Fitting a nanobody to an insect lysozyme

How does a binder grip a surface that is both oily and charged? This site on a lysozyme from Sternorrhyncha mixes aromatic rings and aliphatic side chains with arginines, aspartates and asparagines. Burying the nonpolar groups is favorable, but polar groups stripped of water need new partners.

The target sequence is: MMRDPSGQRFLTCAAAAVLLLIASWSSTTTTAGRYVSNLNGNCIRCLCYASTLCNMTVGCLRGYCGPYYLYRDYWREAGQLVLPDDDPDRDQAFVDCALNVECAQKVVENYMVKWGRDCNKDGVTDCDDYARIHFNGREDCSAIENTNFWRRYETCRPVNNRGKFN

The starting binder, a 122-residue nanobody, is: QVQLVESGGGSVQAGGSLRLSCAASGSIFKIYDMGWYRQAPGKQRELVAAIYRFGSTEYADFVKGRFTISRDNAKNTVYLQMNSLKPEDTAVYYCKAIRSDGPPGESEYDYWGQGTQVTVSS

Predicted structure:
């Protein structure tokens, strides 16, 4: 249950239901391939590094779990992926997936298939955009340059002479 | 760095209510996990309630059901609504901010306010 400061729980529930329907339709339009523009191995590694230095032993802290520092709503909005033979309705299914680097990576990939977009408006959707979305969540494309997440991301990412992700 | 200023403390009779506010400035508020702590004279500072940047909350057992933590990212403010106050709630209440983008468990990412006194008379 999520409560915002305004106490509008009913409106939050209604909005969540609408978003789930939209997400399902958007997901089905891209199921032919899991390719997302510029979401390559370097990018995925840099999201992991920016999150936790790719620390496989971090566990869960304050609702964030695993090397990608996932939280339950992120996982839910990515399609509730689980380990083989697991059940997404099992309470620990999220935690077990998030703590497994391969499962967590698939969650990140699915999240970007559904919610990836050109956040910095440079005409290309690339890892600089996915980093913003990963850190802020799907609804917030705002700049994160003054965060330690971005600093670690920049340490990891290869860039061309124009400062754009290669 | 974030700077935190608490307000809303004061004296109240047992059974009364107070609403504490913590205004944040100087940094991006939305990246912080926020909490309220309290310290009575001669005691260690203890967690009262926490609200994480994506909205989940935690409460200490001793205040569960009487206090409510909330945040308003547009106003850069976190609140603690304190109802059914008891004399044992008398303490200095501190706002705390933890950067969610730091390594887990590192205190260098913790920022504290100066505190606001709450006094509950019987």
């Amino acid at each position: 249950m999520m409560r915002d400061p305004s106490g509008q729980r009913f409106l939050t529930c209604a909005a969540a239901a609408v978003l789930l329907l939209i997400a399902s339709w958007s997901s089905t339009t891209t199921t032919a391939g899991r390719y997302v523009s510029n979401l390559n191995g370097n990018c995925i590694r840099c999201l992991c590094y920016a999150s936790t230095l790719c620390n496989m032993t971090v566990g869960c802290l304050r609702g964030y779990c695993g090397p990608y520092y996932l939280y339950r709503d992120y996982w839910r909005e990515a399609g509730q992926l689980v380990l083989p033979d697991d059940d997404p309705d099992r309470d620990q299914a999220f935690v077990d997936c998030a703590l497994n680097v391969e499962c967590a990576q698939k969650v990140v990939e699915n999240y970007m298939v559904k919610w990836g977009r050109d956040c910095n408006k440079d005409g290309v959707t690339d890892c600089d955009d996915y980093a913003r979305i990963h850190f802020n969540g799907r609804e917030d494309c705002s700049a994160i340059e003054n965060t330690n997440f971005w600093r670690r991301y920049e340490t990891c990412r290869p860039v061309n002479n124009r400062g754009k992700f290669n | 760095q974030v700077q935190l200023v608490e307000s809303g403390g004061g004296s109240v009779q047992a059974g009364g209510s107070l609403r504490l506010s913590c205004a944040a400035s100087g940094s991006i508020f939305k990246i912080y996990d926020m909490g309220w702590y309290r310290q009575a004279p001669g005691k260690q500072r203890e967690l009262v309630a926490a609200i994480y940047r994506f909205g989940s909350t935690e409460y200490a057992d001793f205040v569960k059901g009487r206090f409510t933590i909330s945040r308003d990212n547009a106003k850069n403010t976190v609140y603690l609504q304190m109802n059914s106050l008891k004399p044992e709630d008398t303490a200095v209440y501190y706002c705390k901010a933890i950067r969610s983008d730091g390594p887990p468990g590192e205190s260098e990412y913790d920022y504290w306010g100066q505190g606001t006194q709450v006094t509950v008379s019987s």

Residues are numbered sequentially along each chain, not by an antibody scheme, and CDR1 to CDR3 are the nanobody's binding loops. All structures and outcomes here are computed, and only experiments could confirm them.

1. Is the nanobody predicted to bind better with Pro103→Val? Yes, better. In CDR3, proline only grazes target Arg152, whereas valine rests against Thr52, Tyr69 and Arg152, probably filling this spot more fully. Hydrogen bonds also appear from binder Arg53 to target Asn136, and from the backbone of binder Arg99 and Ser100 to target Arg62. This becomes the running best.

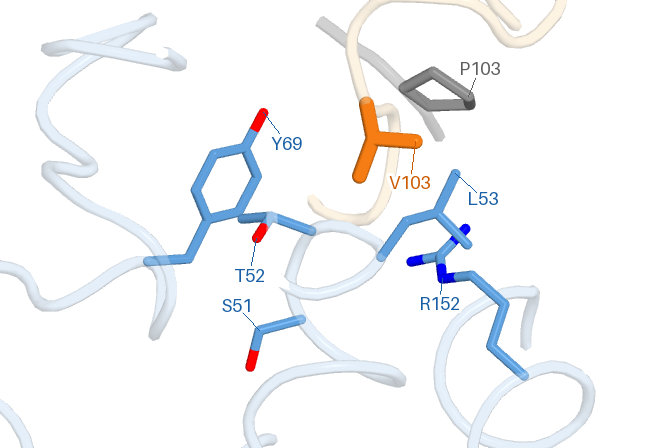
Pro103→Val, with the old side chain gray, the new one orange, and target residues including Thr52, Tyr69 and Arg152 blue. Throughout, dashed lines are the polar contacts of just the one model drawn; the text follows the consensus of the predictions, so the two can differ.

2. Does Asp33→Lys + Gly102→Ser raise predicted binding? It doesn't; it lowers it sharply, and no reliable pose emerges. Asp33 in CDR1 forms a salt bridge with target Arg62, which lysine would likely repel. Gly102 in CDR3 bonds to target Tyr69 through its backbone, where serine may fit poorly. Either mutation could be responsible.

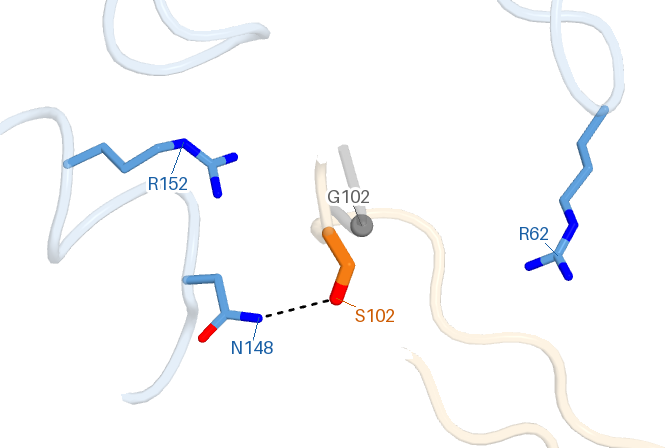
Gly102→Ser near target Arg62, Asn148 and Arg152.

3. How does Arg53→Gln + Pro104→Gly compare with the running best? It is predicted to underperform badly. Arg53 in CDR2 lies against target Phe135 and hydrogen-bonds to its backbone and to Asn136, while Pro104 in CDR3 covers target Val58 and Leu61. The variant cannot be placed with confidence, perhaps because two separate footholds are disturbed.

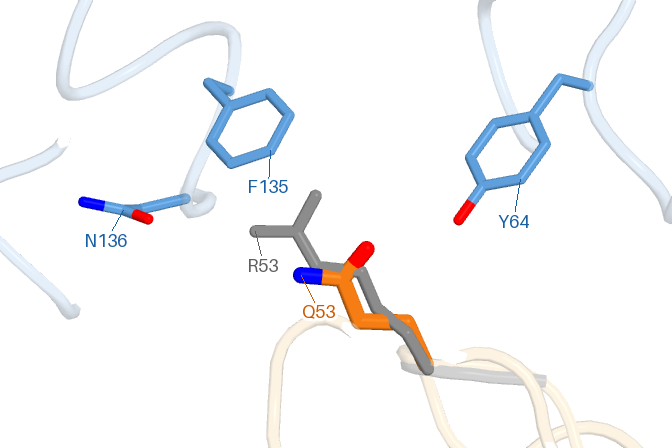
Arg53→Gln, overlaid on the earlier pose, with target Tyr64, Phe135 and Asn136.

4. Say we make Arg53→Phe alone: gain, loss, or no real change? A large predicted loss, again without a trustworthy pose. Phenylalanine could in principle touch target Phe135, but its ring cannot donate arginine's hydrogen bonds, suggesting that nonpolar contact is not enough here.

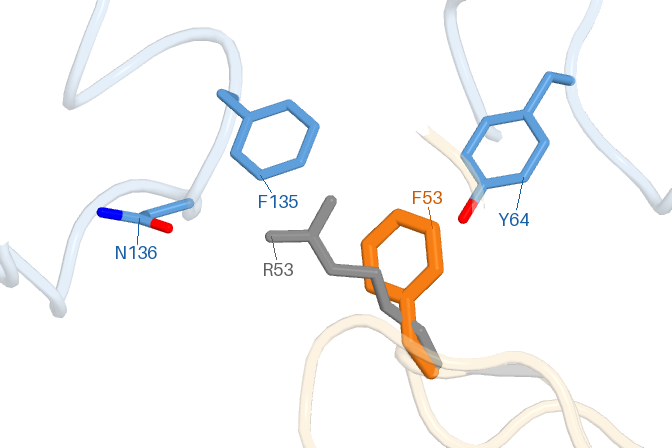
Arg53→Phe, overlaid on the earlier pose, with target Tyr64, Phe135 and Asn136.

5. Does Asp101→Gly + Glu106→Lys strengthen the binder's hold? No, modelled binding gets much weaker, and the pose is different. Asp101 in CDR3 nestles against target Phe135 and Asn148 and hydrogen-bonds to the backbone of Asn148 and Phe149; glycine offers only a backbone bond to Tyr69. Glu106 pairs with target Arg152, while lysine finds no lasting partner. The two effects cannot be separated here.

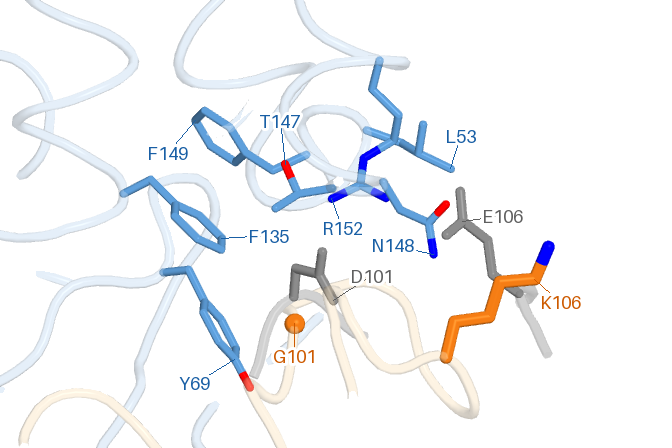
Asp101→Gly + Glu106→Lys with target Tyr69, Phe135, Asn148, Phe149 and Arg152.

6. Is the Arg53→Gly + Phe54→Ile variant expected to bind more tightly than the running best? No, far less tightly. Glycine gives up arginine's bonds and merely brushes target Tyr64. Phe54, also in CDR2, spans target Tyr64, Tyr71 and Asn136, whereas isoleucine meets Tyr71 and Asp73. The binder shifts, and its Lys30 and Asp33 lose their salt bridges to target Asp140 and Arg62, so this CDR2 pair may help position CDR1.

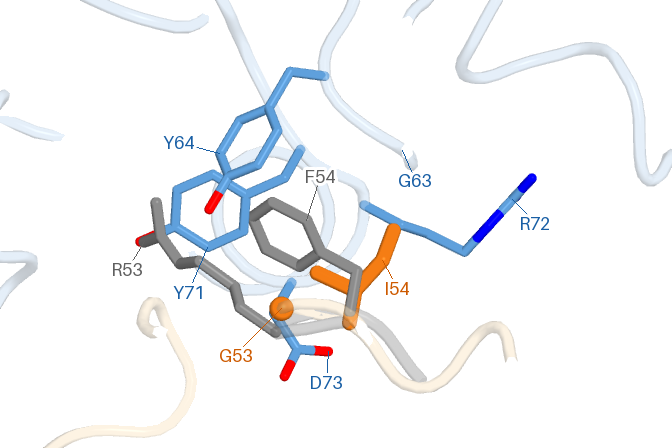
Arg53→Gly + Phe54→Ile near target Tyr64, Tyr71 and Asp73, with the old binder overlaid on the new pose.

7. Does the nanobody bind better with Ser100→Asn? No, it is predicted to bind worse. Both CDR3 side chains touch target Tyr64, but backbone bonds from binder positions 99 and 100 to target Arg62 disappear, and binder Gly102 and Val103 let go of target Tyr69. The longer amide may nudge the loop out of place.

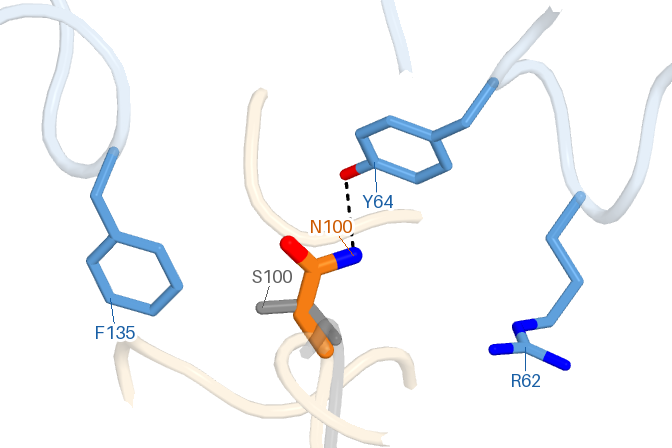
Ser100→Asn beside target Arg62, Tyr64 and Phe135.

8. Does Tyr109→Glu raise binding? It doesn't; computed binding is flat. This CDR3 tyrosine only skims target Asn148, and glutamate makes no consistent contact, so little seems to be at stake. The mutation is not kept.

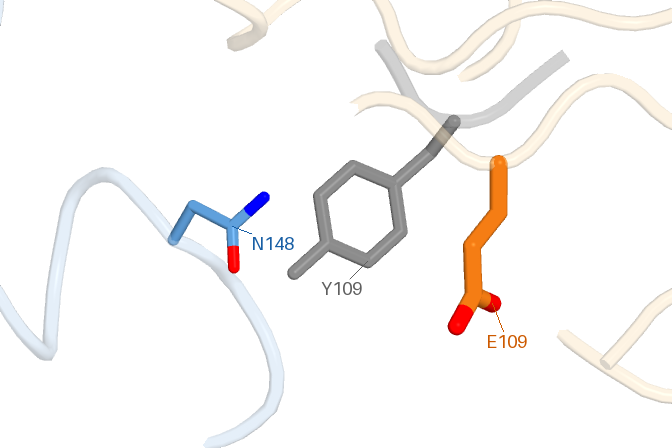
Tyr109→Glu beside target Asn148.

9. How does Tyr52→Phe + Arg99→Leu fare against the running best? It is expected to fall far short. In CDR2, phenylalanine leans on target Arg62 as tyrosine does. In CDR3, position 99 trades its backbone bond to Arg62 for contact with target Phe135 and Thr147. The pose shifts, and binder Asp33 loses its salt bridge while Asp101 gains one with target Arg152. Leucine may draw the loop aside, though the missing hydroxyl could also matter.

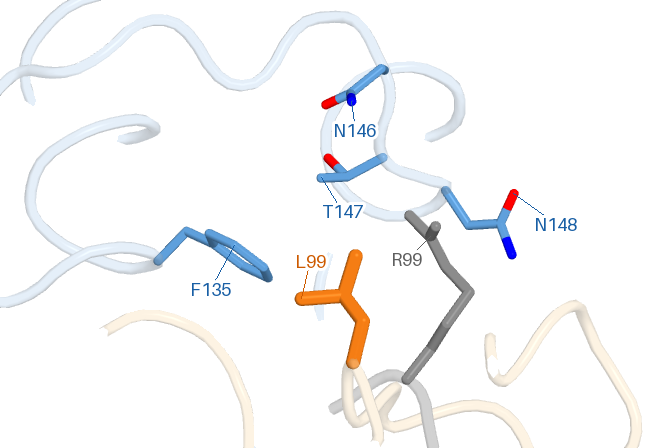
Arg99→Leu with target Phe135, Asn146, Thr147 and Asn148.

10. Suppose we introduce Asp101→Asn: gain, loss, or no real change? A predicted loss. Despite its similar size, asparagine abandons the backbone of target Asn148 and Phe149, making only a backbone bond to Tyr69. The pose moves, and binder Lys30 and Ile31 lose contacts. A carboxylate, with two accepting oxygens, probably suits this stretch of backbone better than an amide.

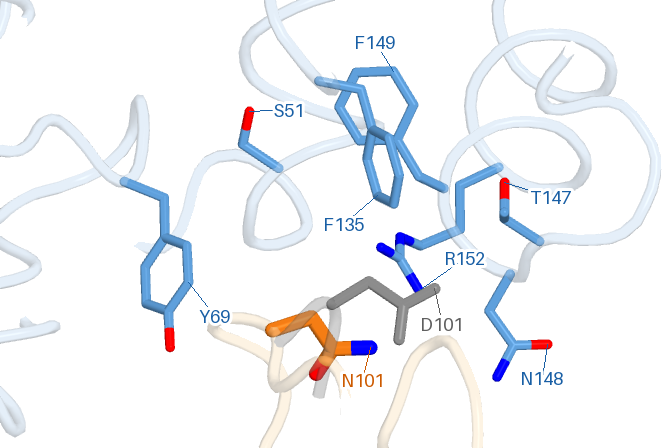
Asp101→Asn among target Tyr69, Phe135, Asn148 and Phe149.

11. Does Tyr52→Ile + Glu106→Met strengthen the hold on the target? Yes, it strengthens predicted binding. Isoleucine retains contact with target Arg62 and adds Tyr64 and Tyr71, while methionine exchanges the Arg152 salt bridge for contact with target Leu53. The added nonpolar packing apparently outweighs losing that bridge and the hydrogen bonds gained in round 1. Neither mutation can be credited alone, and both join the running best.

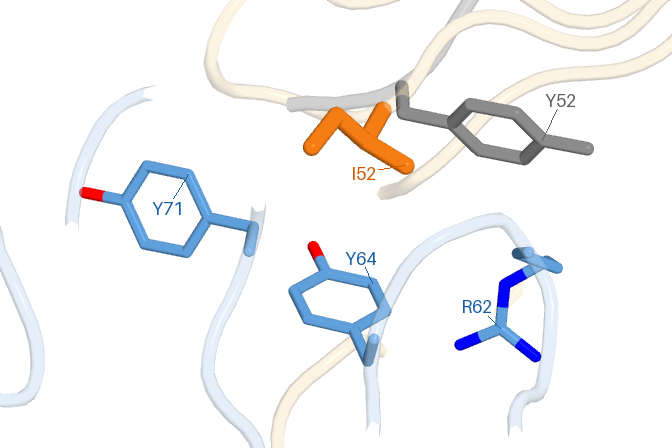
Tyr52→Ile with target Arg62, Tyr64 and Tyr71.

12. Does the Ile31→Leu variant bind more tightly than the running best? No, about as tightly, as modelled. Both isomers sit against target Phe135 from CDR1 and seem to serve equally well, although binder Phe54 loses touch with target Tyr64. Isoleucine stays.

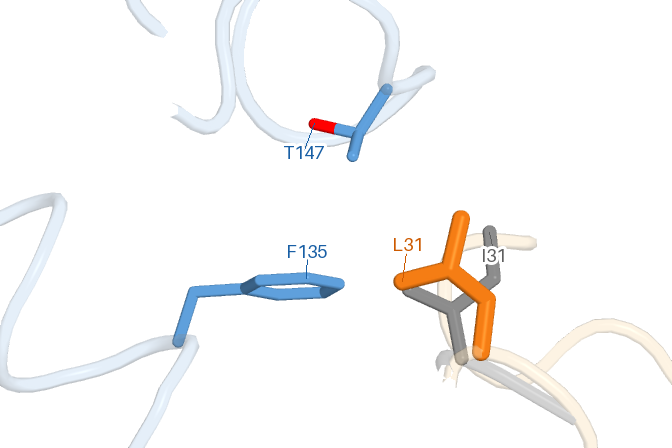
Ile31→Leu beside target Phe135 and Thr147.

13. Is binding predicted to be better with Ser100→Thr? Yes, better. Both residues only lightly touch target Arg62, Tyr64 and Phe135, so direct contacts don't explain it. Nearby, binder Asp101, Gly102 and Glu108 gain hydrogen bonds to target Phe149, Arg152 and Tyr69 respectively, while binder Ile52 leaves Arg62. Threonine's compact branch may steady the loop in a way asparagine cannot. It is carried forward.

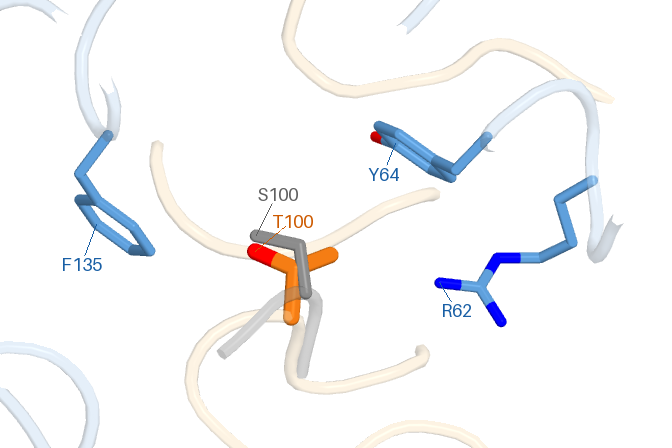
Ser100→Thr beside target Arg62, Tyr64 and Phe135.

14. Does Asp101→Trp raise computed binding? It doesn't; it lowers it greatly. The indole touches target Tyr69, His134, Phe135 and Phe149, but the bonds to the Asn148 and Phe149 backbone vanish, and binder Gly102 and Pro104 lose contacts too. Bulk seems a poor substitute for aspartate's polar fit.

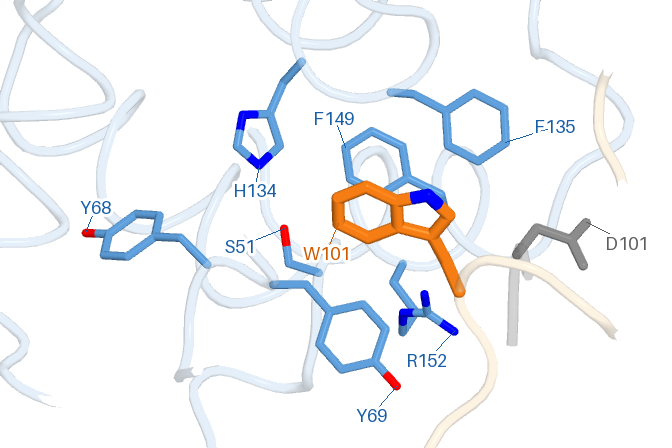
Asp101→Trp among target Tyr69, His134, Phe135 and Phe149.

15. How does Phe54→Val measure up to the running best? It is predicted to underperform. The ring reaches target Tyr64, Tyr71 and Asn136, while valine reaches only Tyr71. Like isoleucine in round 6, it appears too short to span this patch.

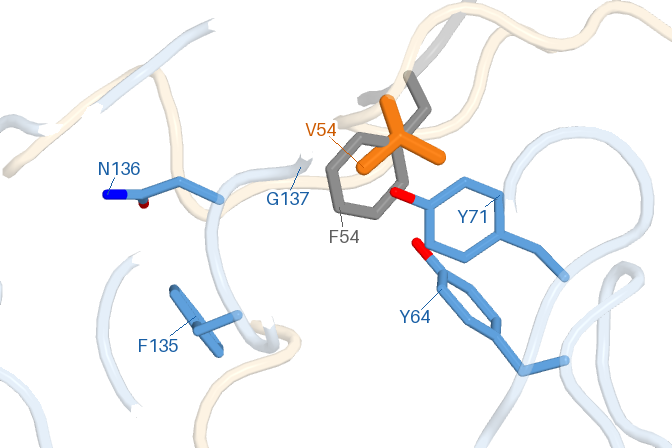
Phe54→Val with target Tyr64, Tyr71 and Asn136.

16. Say we put in Pro104→Ser: gain, loss, or no real change? A large predicted loss. Proline fits against target Thr52, Val58 and Tyr69, whereas serine hardly reaches Leu61. Binder Asp101 and Gly102 also lose backbone bonds, suggesting that proline both supplies nonpolar surface and shapes the loop.

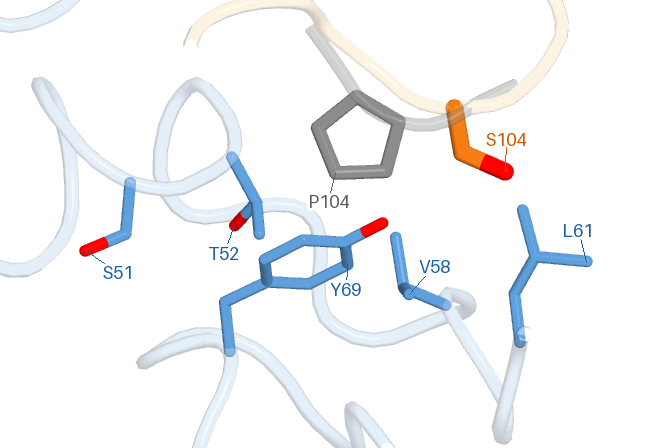
Pro104→Ser among target Thr52, Val58, Leu61 and Tyr69.

The overall best design comes from round 13 and carries Tyr52→Ile + Ser100→Thr + Pro103→Val + Glu106→Met. It is predicted to bind far better than the start, with a confidently modelled interface.

Its sequence is: QVQLVESGGGSVQAGGSLRLSCAASGSIFKIYDMGWYRQAPGKQRELVAAIIRFGSTEYADFVKGRFTISRDNAKNTVYLQMNSLKPEDTAVYYCKAIRTDGVPGMSEYDYWGQGTQVTVSS

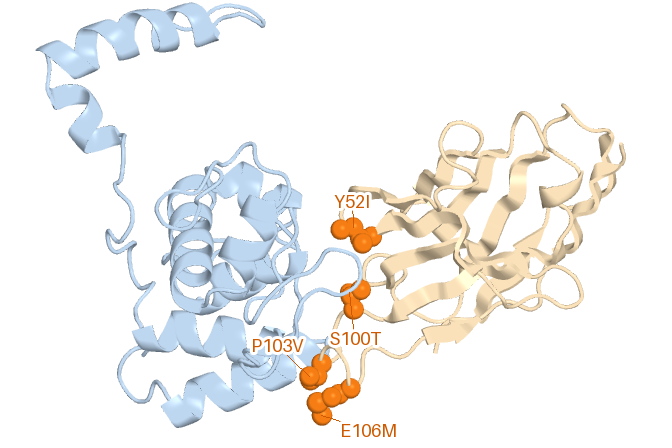
The final complex, with the target pale blue, the binder pale orange and the mutated side chains as orange spheres.

What does this target want? In the binder's CDR3, the predictions favor aspartate at 101, bonding to the backbone of target Asn148 and Phe149, and proline at 104 against target Thr52, Val58 and Tyr69. In CDR2, they favor arginine at 53 to bond with the backbone of target Phe135, and an aromatic ring at 54 across target Tyr64 and Tyr71. In CDR1, Lys30 and Asp33 complement target Asp140 and Arg62, though neither is tested alone.

Around these anchors, predicted gains come from compact branched residues, threonine at 100 and valine at 103, and from the nonpolar pair Ile52 and Met106. Binder position 31 tolerates leucine, and 109 tolerates glutamate. The predictions argue against neutralizing or enlarging 101, replacing arginine with a nonpolar ring at 53, shrinking 54, and placing asparagine at 100 or serine at 104.